A minibinder against bacterial ThiS, mutation by mutation

The starting design was an 82-residue minibinder that lay along the C-terminal strand of ThiS, a bacterial thiamine biosynthesis protein. All structures and binding outcomes here were computed, with no experimental measurement behind them.

Target sequence: MDIRLNGKRTPVAESITIGELIRAKDLDTATVVVEHNRTIIPAEAWSRVNLKENDNLEILGFVGGG

Starting design: GPPRTEVRLTFHRVYPDPDDPDFNLAEVTIVATDPAGKTVEVVADVPPDKKQKGSYLRHVMDYLLDELRKRGMTDVSARLVQ

Modelled complex:
């Protein structure tokens, strides 16, 4: 199925959760923020949210400079 | 590699504004620690984005970056994850 990830149509596995997507990208959970269909989803809830066809997902990360 | 500013973010609550439920409020803590060990902590009630220009997430991120910069922590940015 396809979702819109940060404005780009992105193929993902059927019924993937936000938690599974974050894990697949090997992201540090303490540094990222997720918005699903205009709702910010805290990290403790990511495993309970299944993505659907045409969902809007925004993922932003804080990065520190050296 | 070189030591980097570390960032930790906790969303305590995100909920509809009771006076205008089409908009969100966020209660959030961000902590940034630079390589010298200076730590800046911001505990914020992030206001709704009444302009509705872009995502609330990006509004929250910009708000927190501004708060960090006001407190002398300028070595932090945000980026889209692909």
């Amino acid at each position: 199925m396809d979702i819109r990830l940060n404005g780009k149509r992105t193929p993902v596995a059927e019924s993937i959760t936000i938690g599974e997507l974050i894990r697949a990208k090997d992201l540090d959970t303490a540094t990222v923020v997720v918005e699903h269909n205009r709702t910010i989803i805290p990290a403790e809830a990511w495993s309970r949210v299944n993505l659907k066809e045409n969902d809007n997902l925004e993922i932003l990360g804080f990065v520190g400079g050296g | 590699g070189p030591p980097r500013t570390e960032v930790r973010l906790t969303f305590h609550r995100v909920y509809p504004d009771p006076d205008d439920p089409d908009f969100n409020l966020a209660e959030v803590t961000i902590v940034a620690t630079d390589p010298a060990g200076k730590t800046v902590e911001v505990v914020a009630d992030v206001p709704p984005d009444k302009k509705q220009k872009g995502s609330y997430l990006r509004h929250v991120m910009d708000y927190l970056l501004d708060e960090l910069r006001k407190r002398g922590m300028t070595d932090v940015s945000a980026r889209l994850v692909q």

The binder's fourth strand and its flanking loops paired with the target through backbone hydrogen bonds, joining D75, S77, R79 and V81 to target G65, V63, G61 and I59, respectively. The ring of target F62 sat among binder V7, L9, I30, M61, L64 and L65. On the binder's first strand, L9 made a backbone hydrogen bond with target A30, and F11 covered target V33 and I40. The binder's first helix brought L57 and M61 against the target's sheet.

Each design was compared with the template, meaning the best design so far. All mutations were in the binder, and residues of ThiS are marked as the target's.

The first design combined R4->K and L80->M, and predicted binding was flat. In its loop, K4 touched target G65 where arginine had touched target G64. On the fourth strand, methionine met target N6 and L60 just as leucine had. Both swaps preserved the general chemistry of the side chain, and neither was kept.

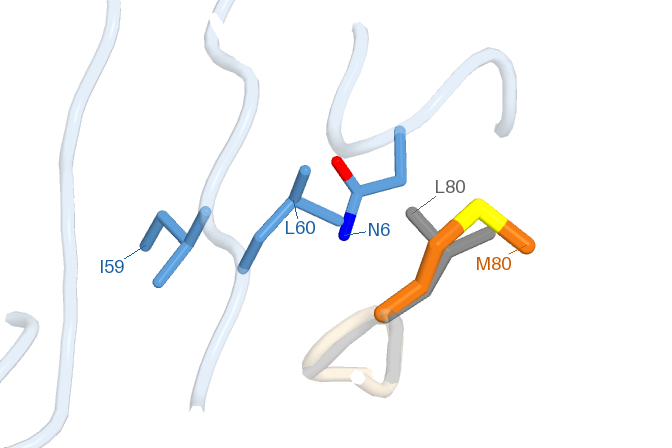
Binder L80->M is shown with the old side chain in gray, the new one in orange, and target N6, I59 and L60 in blue. Dashes in these pictures mark polar contacts in a single prediction; the text follows the consensus of the predictions, so the two can differ.

With L57->A, predicted affinity increased greatly relative to the template. This helix leucine had reached across target V33, V34, E35, E58 and L60. Alanine touched only target E35, to which it also made a backbone hydrogen bond, while binder S55 lost its own bond to that glutamate. The leucine had probably crowded the sheet, a reminder that a side chain can touch many neighbors and still fit poorly. This design became the template.

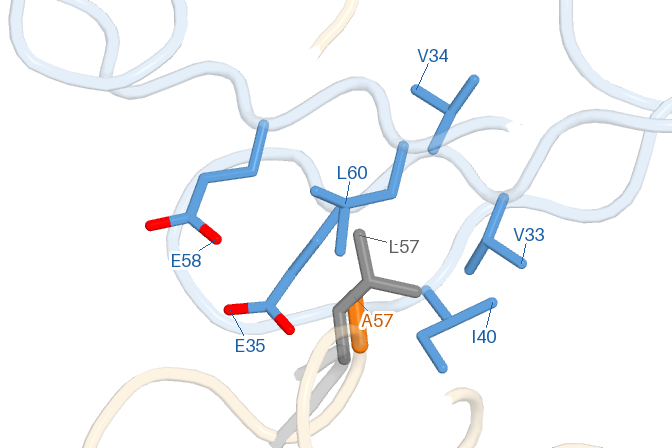
Binder L57->A is shown with target V33, V34, E35, E58 and L60.

The M61->A design was predicted to bind more strongly than the template. One helical turn beyond A57, methionine had contacted target V33, L60, G61 and F62, and alanine retained only the last. Binder L9 now reached target T31 and V32, and binder V60 reached target I40, suggesting that less bulk let the surfaces settle together. The mutation was carried forward.

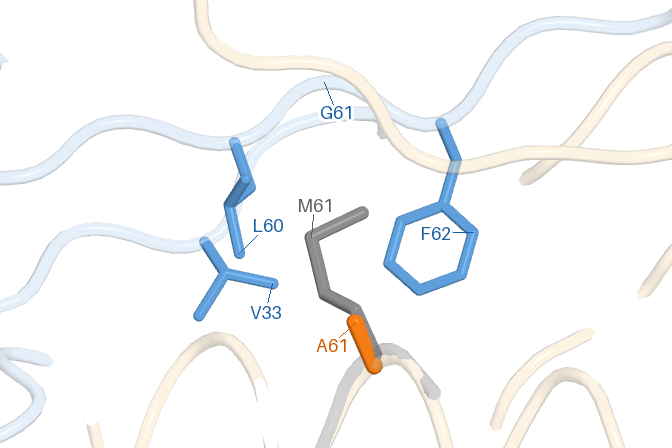
Binder M61->A is shown with target V33, L60, G61 and F62.

For D75->A, the prediction was essentially unchanged binding. This loop residue lost its side-chain hydrogen bond to target G65 but kept the backbone pairing, and binder T5 picked up a bond to the same glycine. The carboxylate appeared dispensable, though with no gain the template retained D75.

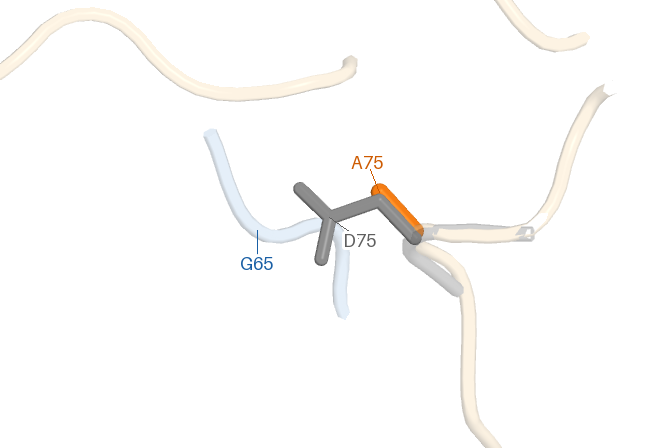
Binder D75->A is shown beside target G65.

With V81->L, near the binder's C terminus, computed affinity matched the template. Leucine preserved the backbone bonds to target N6 and I59 and the contact with target L27, and extended to target L60 and G61. The extra reach brought no evident benefit, so V81 stayed.

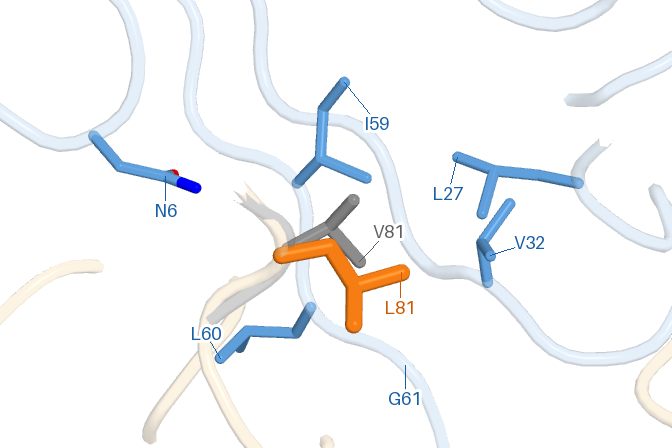
Binder V81->L is shown with target N6, L27, I59, L60 and G61.

The R79->K design was expected to bind about as strongly as the template. Both long, basic residues rested against target V63 and paired with the backbone of target G61. Such pairing uses main-chain atoms, which may explain the tolerance. Arginine was retained.

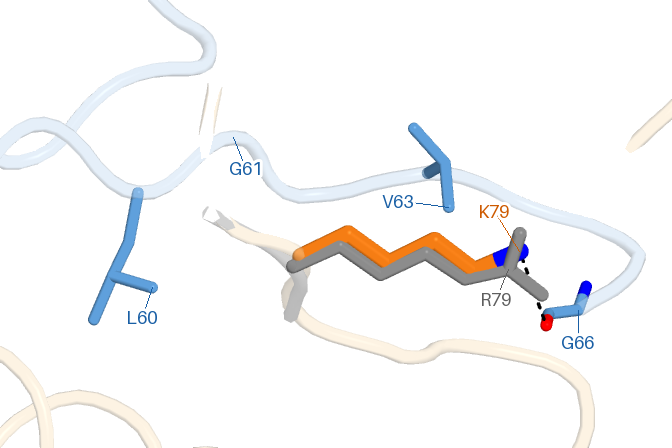
Binder R79->K is shown with target L60, G61, V63 and G66.

For L80->P, predicted binding went up. Proline stayed against target N6 and L60 but gave up the contact leucine made with target E58 in this template. Binder A57 shifted from touching target E35 to target L60, and binder S55 lost its hydrogen bond to target E58. Proline often disrupts strands because it lacks an amide hydrogen, but here its neighbors supplied the backbone bonds to the target. Its ring may have held them in a suitable shape. This became the template.

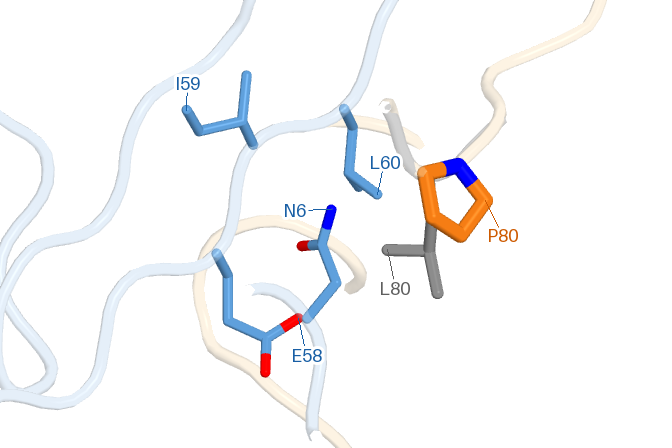
Binder L80->P is shown with target N6, E58, I59 and L60.

With A61->Y, modelled affinity fell far below that of the template. Tyrosine added target L60 to alanine's contact with target F62, but binder A57 lost target L60, and binder L9 lost target T31 and V32. The large ring seemed to wedge the surfaces apart, consistent with the earlier benefit of removing methionine. A61 stayed.

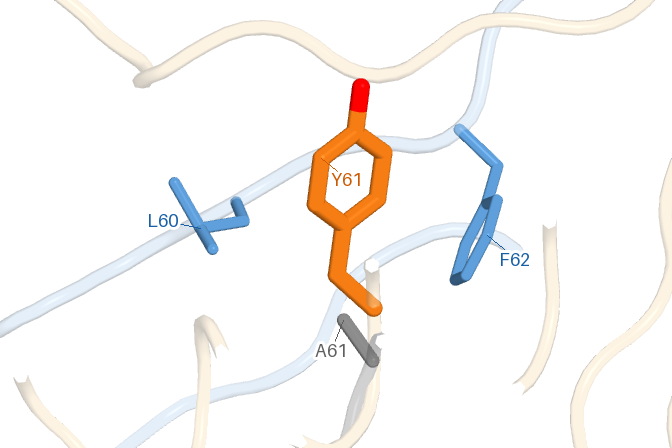
Binder A61->Y is shown with target L60 and F62.

The S77->T design was predicted to bind about as well as the template. Threonine's branched side chain generally suits a strand, but either residue offered only the same backbone bond to target V63. The mutation was not kept.

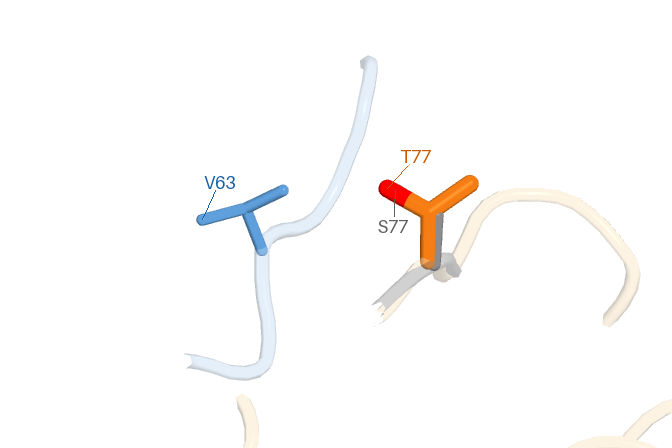
Binder S77->T is shown beside target V63.

For P80->W, predicted binding went down. Tryptophan kept target N6 and L60 as neighbors and reached target E58, as leucine once had. Binder S55 and A57 also reverted to their earlier contacts, with A57 leaving target L60. This suggested that proline's compact, constrained shape mattered more than added hydrophobic surface, and P80 remained.

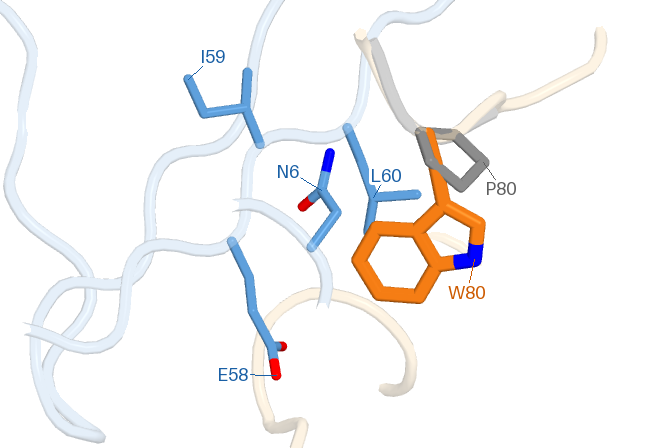
Binder P80->W is shown with target N6, E58, I59 and L60.

With F11->R on the first strand, computed affinity decreased sharply. Phenylalanine had covered target V33 and I40, whereas arginine found no lasting partner on the target. Those nonpolar side chains offer nothing to compensate for burying a charge, so the loss of hydrophobic cover was the likely cause. The template kept F11.

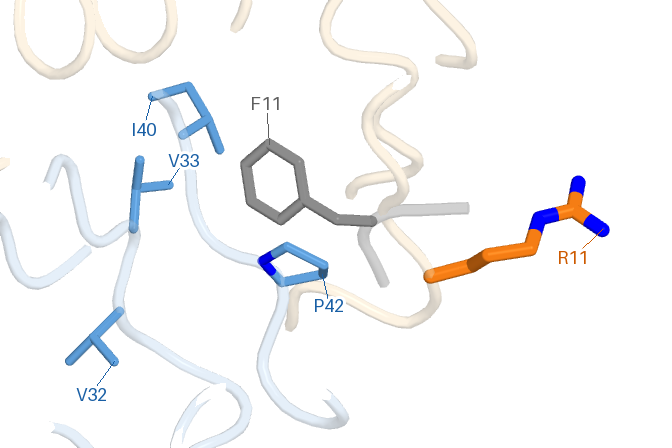
Binder F11->R is shown with target V32, V33, I40 and P42.

The design pairing L9->D with Y56->M was predicted to bind far less strongly than the template. Aspartate lost the backbone bond to target A30 and leucine's contacts with target T31, V32 and F62. The binder shifted, and its R8 and F11 lost their contacts too. At the start of the helix, methionine kept tyrosine's backbone bond to target E35 and contact with target I40, and also leaned on target E35 and R38. A charge in the nonpolar surroundings of position 9 was the likelier culprit, although neither mutation was tried alone. Both were dropped.

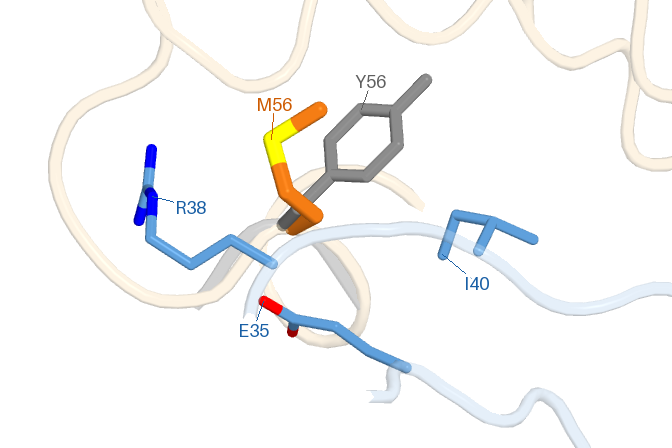
Binder Y56->M is shown with target E35, R38 and I40.

For Y56->R, predicted binding was level with the template. Arginine retained the backbone bond to target E35 and the contact with target I40. It also hydrogen-bonded to the backbone of target R38, but placed its positive charge near that residue's own. These effects may have offset each other, and Y56 stayed.

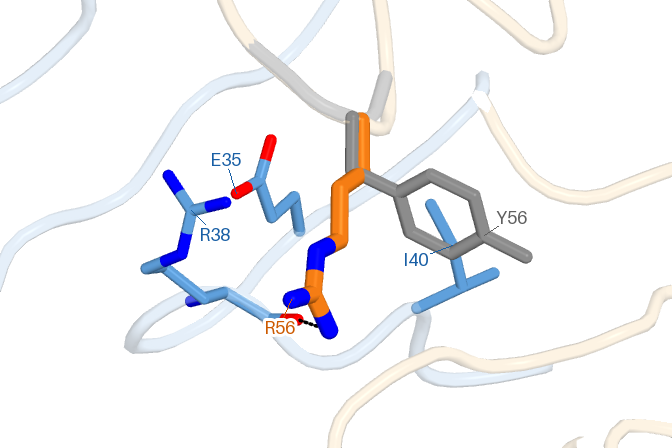
Binder Y56->R is shown with target E35, R38 and I40.

With Y56->I, modelled affinity again matched the template. Isoleucine lay against target E35, R38 and I40 with the backbone bond intact, and was not adopted. The tolerance of position 56 for such different side chains strengthened the suspicion that aspartate had caused the earlier double mutation's loss.

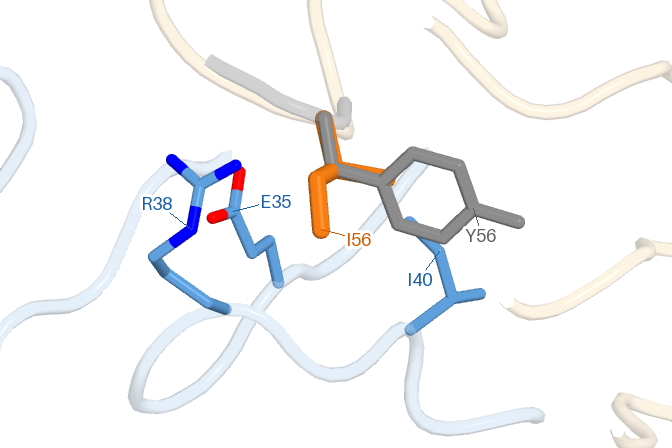
Binder Y56->I is shown with target E35, R38 and I40.

The L9->A design was expected to bind about as strongly as the template. Alanine no longer reached target T31 or V32, but still touched target F62 and bonded to the backbone of target A30. Position 9 apparently could spare some bulk, provided it remained nonpolar and paired. Leucine was retained.

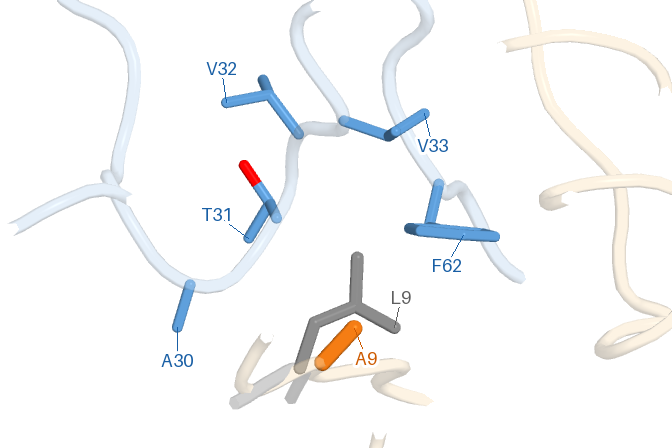
Binder L9->A is shown with target A30, T31, V32, V33 and F62.

For V14->I together with P48->L, predicted binding rose. On the first strand, isoleucine added target P42 to valine's contact with target I40. On the third strand, leucine only grazed target I40, where proline had made no consistent contact. The backbones of binder Q52 and K53 also gained hydrogen bonds to target R38. This comparison could not divide the credit, and both mutations entered the template.

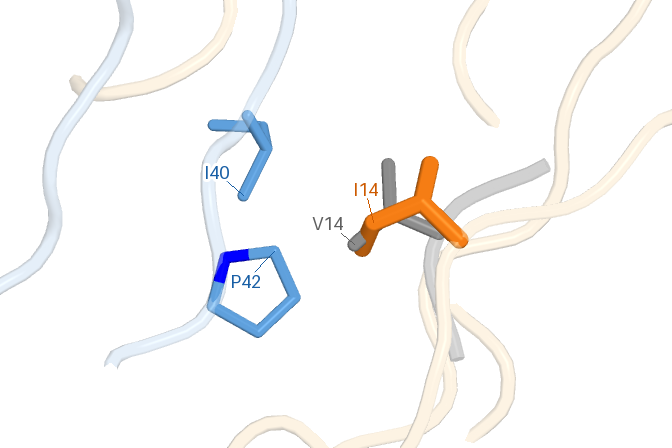
Binder V14->I is shown with target I40 and P42.

With the reversal I14->V, computed affinity matched the new template, even though the contact with target P42 disappeared. Since L48 was still present, this pointed to P48->L as the main source of the preceding gain. Its slight direct contact explained little, though replacing proline may have helped the following loop approach target R38. The template kept I14.

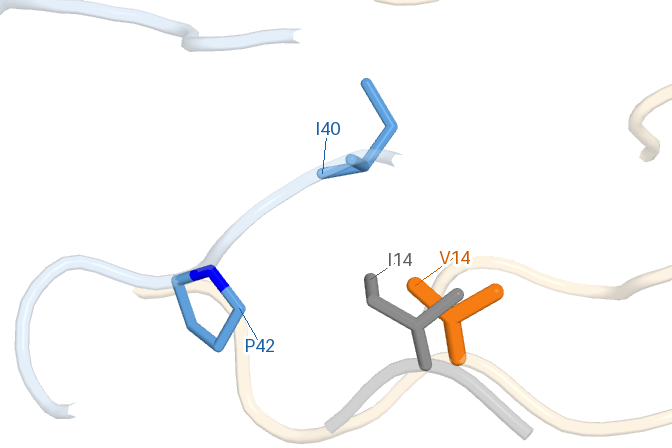
Binder I14->V is shown with target I40 and P42.

Tried on this later template, A61->Y gave a design predicted to bind far less strongly. Where alanine touched only target F62, tyrosine also met target V32, V33, L60 and G61 and hydrogen-bonded to the backbone of target T31, V33 and L60. Yet binder A57 again lost target L60, and binder A78 lost target F62. The new bonds apparently could not repay the cost of accommodating the ring, so alanine stayed.

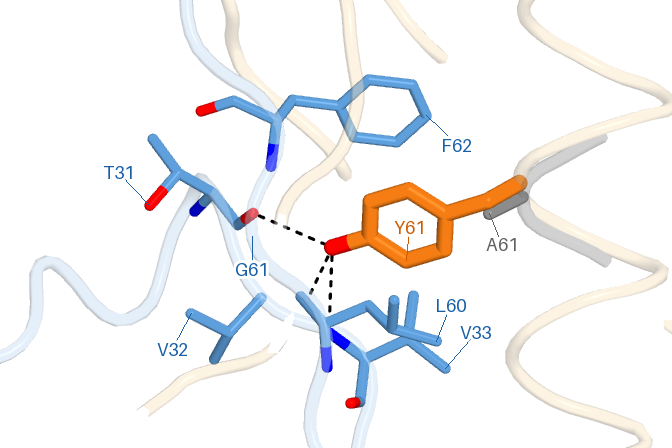
Binder A61->Y is shown with target T31, V32, V33, L60, G61 and F62.

For V60->F in the helix, predicted binding was flat. Valine had only brushed target I40, while phenylalanine reached target V33. Binder L9 and F11 both lost contact with that valine, so the ring seemed mainly to replace cover that was already there. It was not kept.

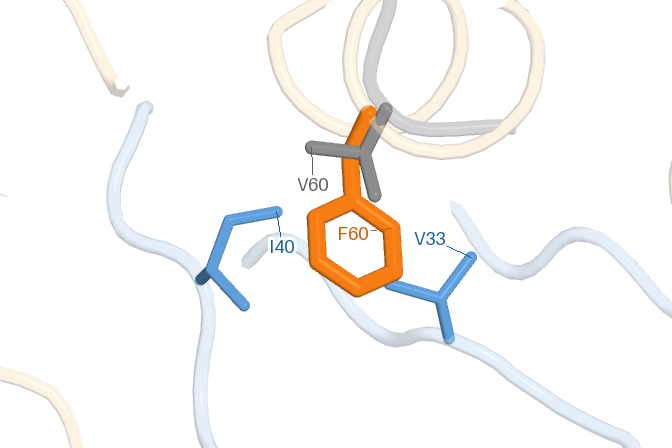
Binder V60->F is shown with target V33 and I40.

The best design overall carried V14->I, P48->L, L57->A, M61->A and L80->P. It was predicted to bind far more strongly than the start, and its interface was modelled with confidence.

Final design: GPPRTEVRLTFHRIYPDPDDPDFNLAEVTIVATDPAGKTVEVVADVPLDKKQKGSYARHVADYLLDELRKRGMTDVSARPVQ

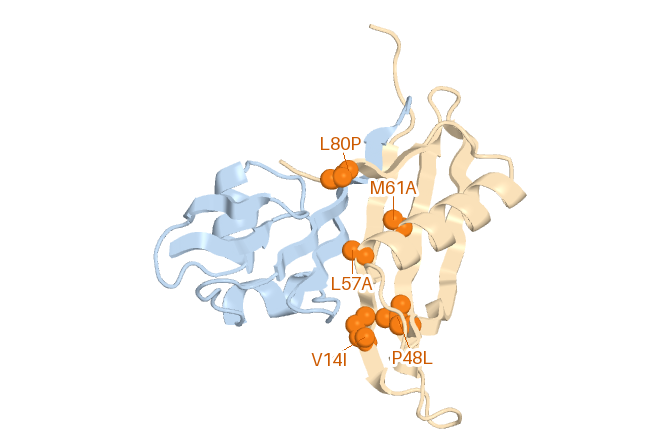
The final complex is shown with the target in pale blue, the binder in pale orange, and the side chains that differ from the start as orange spheres.

Against ThiS, the predictions favored a binder that paired its backbone with the stretch from target I59 to G65 and surrounded target F62 with nonpolar side chains. Binder positions 75, 77, 79 and 81 carried that pairing and tolerated the modest swaps tried, while proline did best at 80. The predictions also favored phenylalanine at 11 over target V33 and I40, a nonpolar residue at 9, and probably leucine at 48, with more freedom at 14, 56 and 60.

Where the helix faced the target's sheet, they favored small side chains, with alanine at both 57 and 61. The things to avoid were bulk at those positions, tryptophan at 80, and charge at 11 or, most likely, at 9.